Side-chain changes in a minibinder against bacterial glutathione peroxidase

The site on this bacterial glutathione peroxidase posed a mixed chemical problem. Built mostly from loops, it set aromatic and aliphatic side chains among positive charges and exposed backbone groups, so a binder had to cover greasy patches without leaving polar atoms unpaired. All structures and binding effects described here were computed, not measured, and may be mistaken.

Target sequence: MSIYSISVQLQDQSFSTLENYSGDVLLIVNTATGCGFTPQYAGLQDLYTTYHSKGFHVLDFPCNQFNEQAPGSDDDINTFCALHYDTTFPRFHKVDVNDENAAPLFTFLKDAKGGLLNDDIKWNFTKFLVNRQGQVIKRYAPQTDPKSIAKDIEALL

Starting sequence of the 92-residue helical binder: GPPKFKNVTDKLLEELKTIFRVADEVDLKPKVKKELRSLLNKVKKALKKGSEKGWEKTAMKIYALSKRLEKNDPEQYEKAAELQEMVLQYYM

Each variant was built on, and compared with, the working design, meaning the best one up to that point.

A81H replaced a helix 4 alanine whose backbone hydrogen-bonded to target Gln143. Predicted affinity decreased sharply, and no reliable bound arrangement emerged. The ring probably could not fit where the helix came so close to the target.

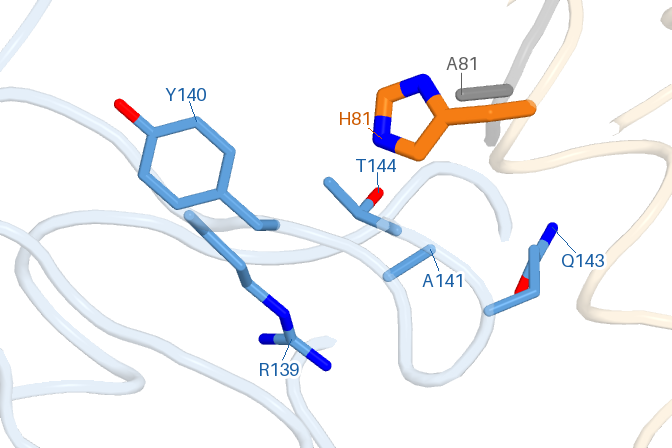
A81H near target Ala141, Gln143 and Thr144, with the old side chain gray, the new one orange and target residues blue. These views use one predicted model apiece and draw its polar contacts as dashes; the text counts only contacts that most of the models share.

E78D, E85I and Q89P came together in helix 4. Glu78 had formed a salt bridge with target Lys138, Glu85 had rested on target Lys122, Ala141 and Pro142, and Gln89 had grazed target Lys122 and Trp123. The combination was predicted to strengthen binding and became the working design. Asp78 kept the salt bridge, Ile85 lay against target Phe37, Pro142 and Gln143, and Pro89 made no lasting contact. Binder Ser66 also gained a hydrogen bond to target Gln143, and binder Val26 reached target Leu116. Isoleucine plausibly suited the largely nonpolar patch better than glutamate, though no substitution was tested alone.

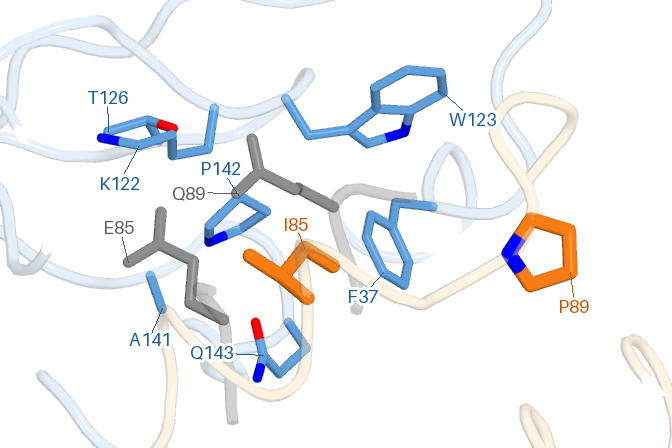
E85I and Q89P with target Phe37, Lys122, Trp123, Pro142 and Gln143.

T9V and A23L altered helix 1 residues with no regular target contact, while D78E lengthened the acid paired with target Lys138. Predicted affinity was essentially unchanged, and the working design stayed. Val9 and Leu23 remained off the interface, and binder Val26 lost touch with target Leu116. Glu78 kept the salt bridge, suggesting that either acid could serve.

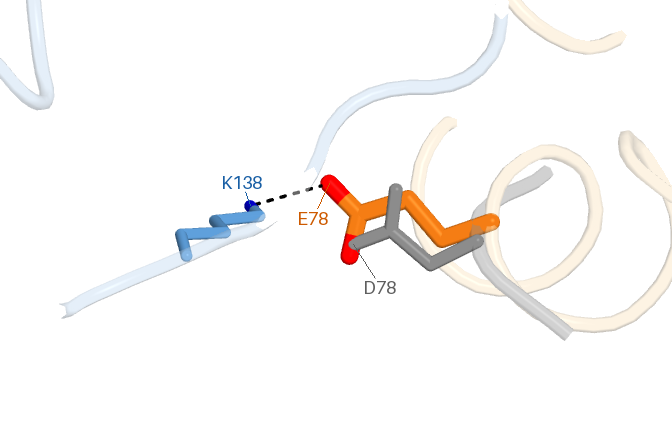
D78E beside target Lys138.

Y90K exchanged a helix 4 tyrosine that lay against target Trp123. Predicted binding was about as strong as before, so the substitution was not kept. Lys90 also leaned on Trp123, and its backbone hydrogen-bonded to target Gln69. An aromatic ring seemed unnecessary here.

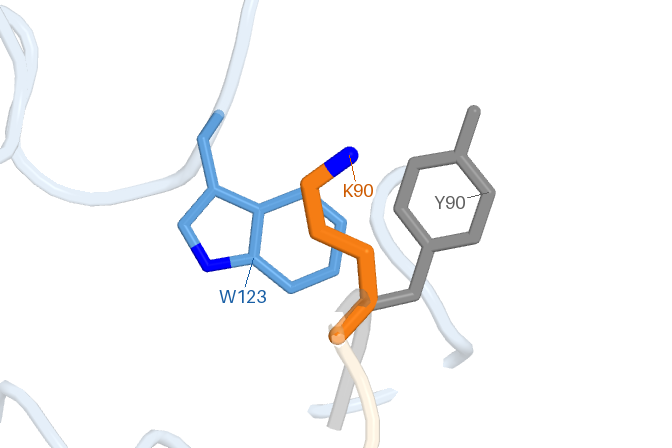
Y90K beside target Trp123.

In helix 3, E70L removed a glutamate that hydrogen-bonded to target Ser148 and the backbone of target Asp145. Predicted affinity was much lower. Leu70 still touched Ser148 but could make neither bond, and binder Lys67 lost its bond to the target Gln143 backbone. Nonpolar contact apparently could not replace the carboxylate's hydrogen bonds.

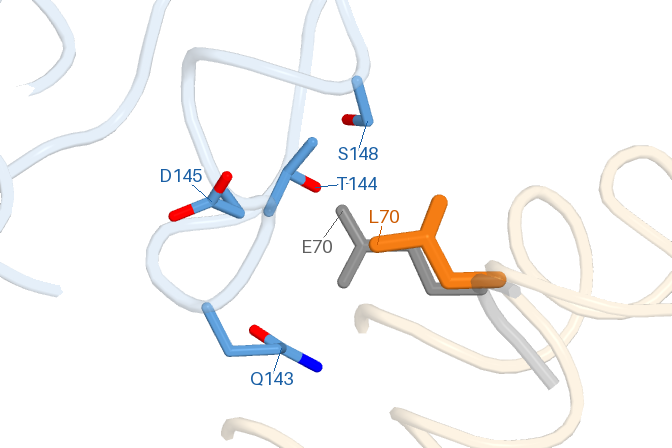
E70L with target Thr144, Asp145 and Ser148.

E70H put a polar ring in place of that same glutamate, the partner of target Asp145 and Ser148. This was predicted to weaken binding greatly. His70 only brushed target Thr144 and Ser148, and the bond from binder Lys67 vanished again. Polarity alone seemed insufficient without glutamate's reach and geometry.

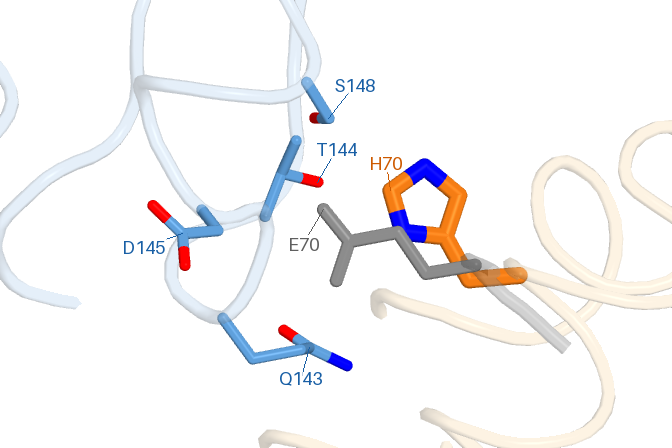
E70H with target Thr144, Asp145 and Ser148.

The next variant combined G1R, E82S and Y90F. Gly1 had skimmed target Asn67 and Glu68, and Tyr90 had contacted target Trp123. Glu82, in helix 4, had lain against target Gly115, hydrogen-bonded to the target Leu116 backbone and formed salt bridges with target Lys122 and Arg139. Predicted affinity fell steeply. Arg1 hardly met Asn67, Phe90 left the interface, and Ser82 merely touched Leu116. Losing the acid's polar network was the likeliest cause, but the substitutions were not separated.

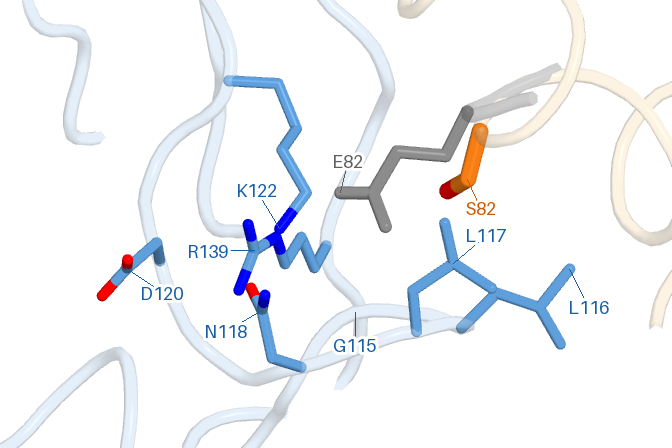
E82S among target Gly115, Leu116, Lys122 and Arg139.

K67E reversed the charge of the helix 3 lysine that hydrogen-bonded to the target Gln143 backbone. Predicted binding was weaker. Glu67 found no stable partner, probably because a carboxylate cannot donate a hydrogen bond to a carbonyl. Nearby target Asp145 may also have repelled it.

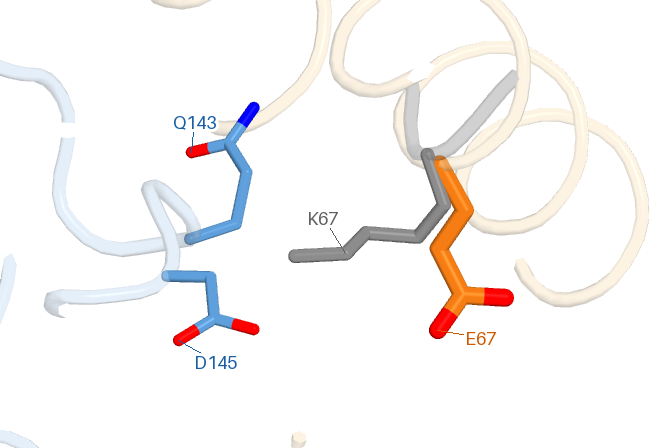
K67E near target Gln143 and Asp145.

E82Y changed only the glutamate that linked target Lys122, Arg139 and the Leu116 backbone. Predicted affinity was far lower, and the complex could not be modelled with confidence. Tyrosine lacked the charge to pair with the basic residues and may have been too bulky.

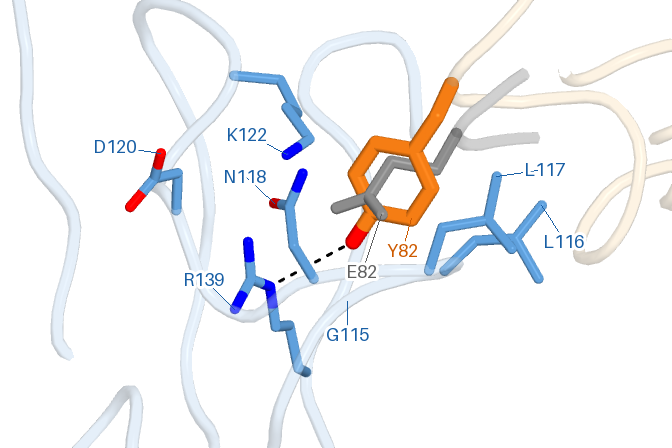
E82Y among target Gly115, Leu116, Lys122 and Arg139.

P89R replaced the proline near the end of helix 4, which had no persistent target contact. Predicted affinity increased, and this variant became the working design. Arg89 hydrogen-bonded to the target Lys122 backbone and lay against target Trp123, which binder Tyr90 no longer touched. Binder Ile85 extended its contacts to both target residues, and binder Met92 reached target Gly36. Arginine likely helped by offering a donor and a long surface for the indole, while removing proline may have steadied the helix.

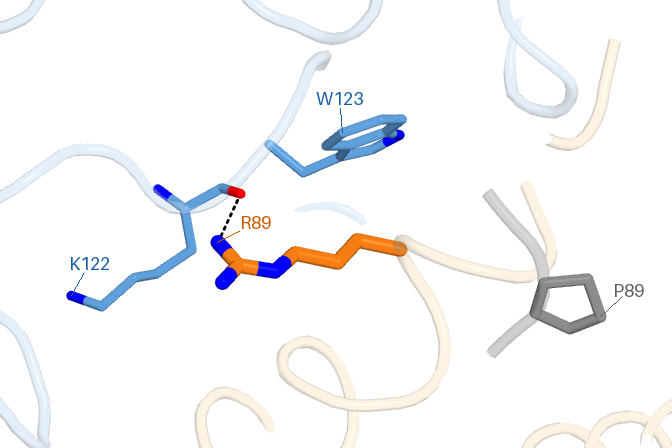
P89R with target Lys122 and Trp123, the old binder laid onto the new pose.

S66Q lengthened the helix 3 serine that hydrogen-bonded to target Gln143. The substitution was predicted to weaken binding substantially. Gln66 touched Gln143 without that bond, binder Lys67 lost its own bond there, and binder Tyr63 left target Phe37. The larger side chain probably displaced its neighbours from the target.

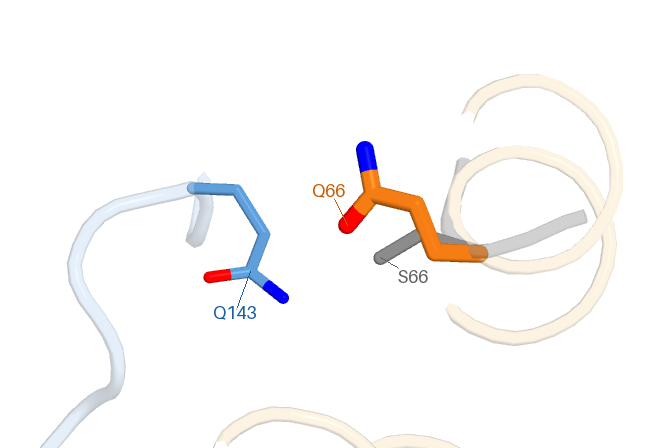
S66Q beside target Gln143.

M60R, R89P and M92F were made together. Met60, in helix 3, had no regular target contact, and Arg89 had engaged target Lys122 and Trp123. The terminal Met92 had covered target Gly36 and Phe37, with a backbone hydrogen bond to target Gln69. Predicted affinity decreased. Arg60 and Pro89 made no lasting contacts, Phe92 only skimmed Gly36 and Phe37, and binder Ile85 withdrew from Lys122 and Trp123. Undoing P89R could explain the decline, leaving the cost of the other substitutions uncertain.

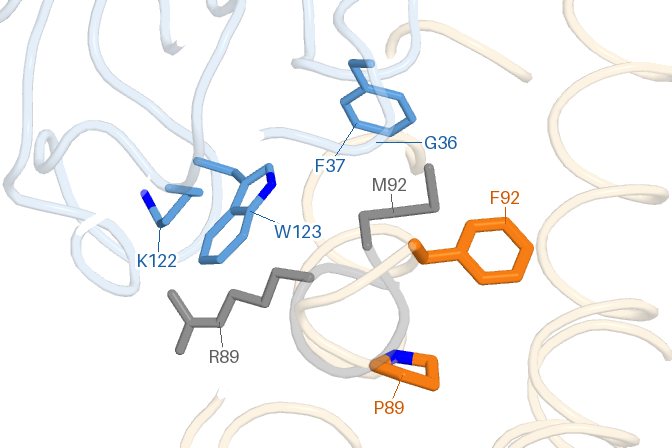
M92F and R89P with target Gly36, Phe37, Lys122 and Trp123.

A81T added a branched side chain to the alanine whose backbone bonded to target Gln143. Predicted binding was much weaker. Thr81 kept that bond and touched target Ala141, but binder Ser66 lost its bond to Gln143. As with histidine, the extra volume probably crowded a tight spot.

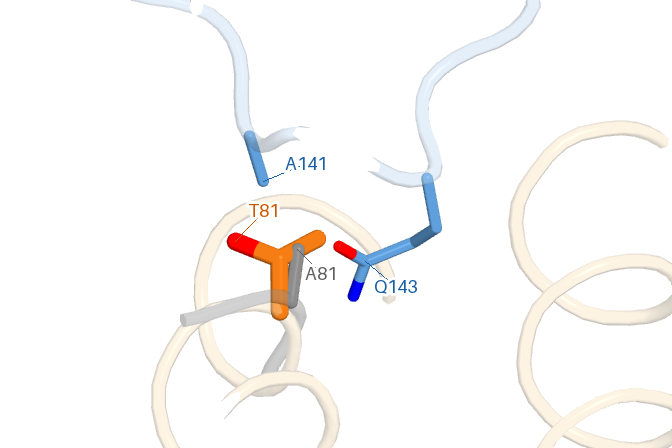
A81T with target Ala141 and Gln143.

S66Q returned alongside Y77Q and E82T. Ser66 had bonded to target Gln143, and Glu82 to target Leu116, Lys122 and Arg139. Tyr77, in helix 4, had lain against target Gln143 and Thr144, hydrogen-bonding to the latter's backbone and side chain. Predicted affinity decreased markedly. Gln66 now bonded to the Gln143 backbone, but Gln77 scarcely reached the target, and Thr82 kept only nonpolar contact with target Leu116 and Leu117. Binder Lys67 and Glu70 lost their bonds to target Gln143 and Ser148, respectively. Because S66Q alone had been costly, the share due to Y77Q or E82T was unclear.

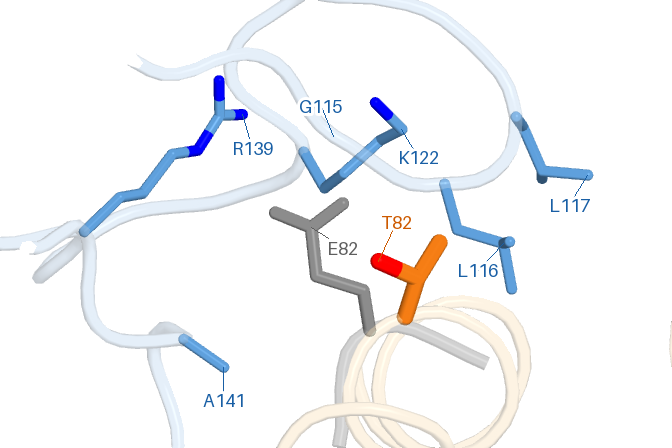
E82T among target Leu116, Leu117, Lys122 and Arg139.

L83I, I85T and R89Q all fell in helix 4. Leu83 had grazed target Leu116, Ile85 had spanned target Phe37, Lys122, Trp123, Pro142 and Gln143, and Arg89 had engaged Lys122 and Trp123. Predicted affinity was lower. Ile83 settled against Leu116, while Thr85 touched Pro142 and hydrogen-bonded to Gln143 but left the aromatic residues. Gln89 stayed on Trp123 without bonding to Lys122. Reduced nonpolar coverage and that missing bond may both have contributed.

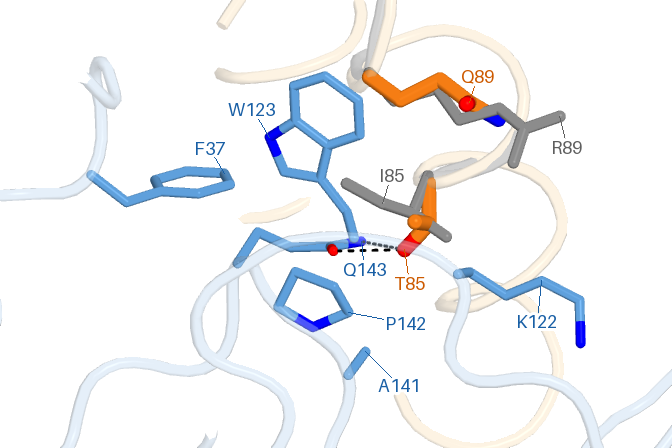
I85T and R89Q with target Phe37, Lys122, Trp123, Pro142 and Gln143.

The best design overall was the P89R variant, which differed from the start by E78D, E85I and Q89R. Its interface was modelled with confidence, and its predicted binding was much stronger than the starting design's.

Final sequence: GPPKFKNVTDKLLEELKTIFRVADEVDLKPKVKKELRSLLNKVKKALKKGSEKGWEKTAMKIYALSKRLEKNDPEQYDKAAELQIMVLRYYM

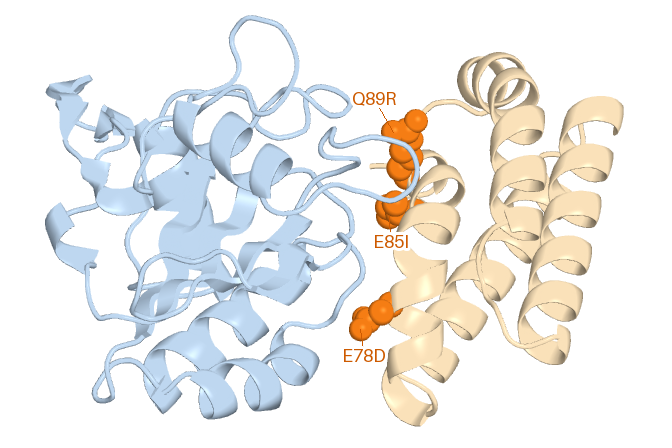
The final complex, with the target pale blue, the binder pale orange and side chains that differ from the start as orange spheres.

The predictions favored a binder that paired precisely with this target's polar groups. They favored glutamate at binder position 70 for target Asp145 and Ser148, and at position 82 for target Lys122, Arg139 and the Leu116 backbone. Around target Gln143, they favored small residues, Ser66 and Ala81, with Lys67 as a donor. Arg89 suited the target's Lys122 backbone and Trp123 ring.

Nonpolar Ile85 against target Phe37, Trp123 and Pro142, and Tyr77 against target Thr144, also belonged to the favored interface, although neither was tested alone. Binder position 78 appeared to accept either acid, and position 90 tolerated lysine in place of tyrosine. The changes to avoid, by these predictions, were added bulk at 66 or 81, loss of the carboxylate at 70 or 82, negative charge at 67, and proline in place of arginine at 89.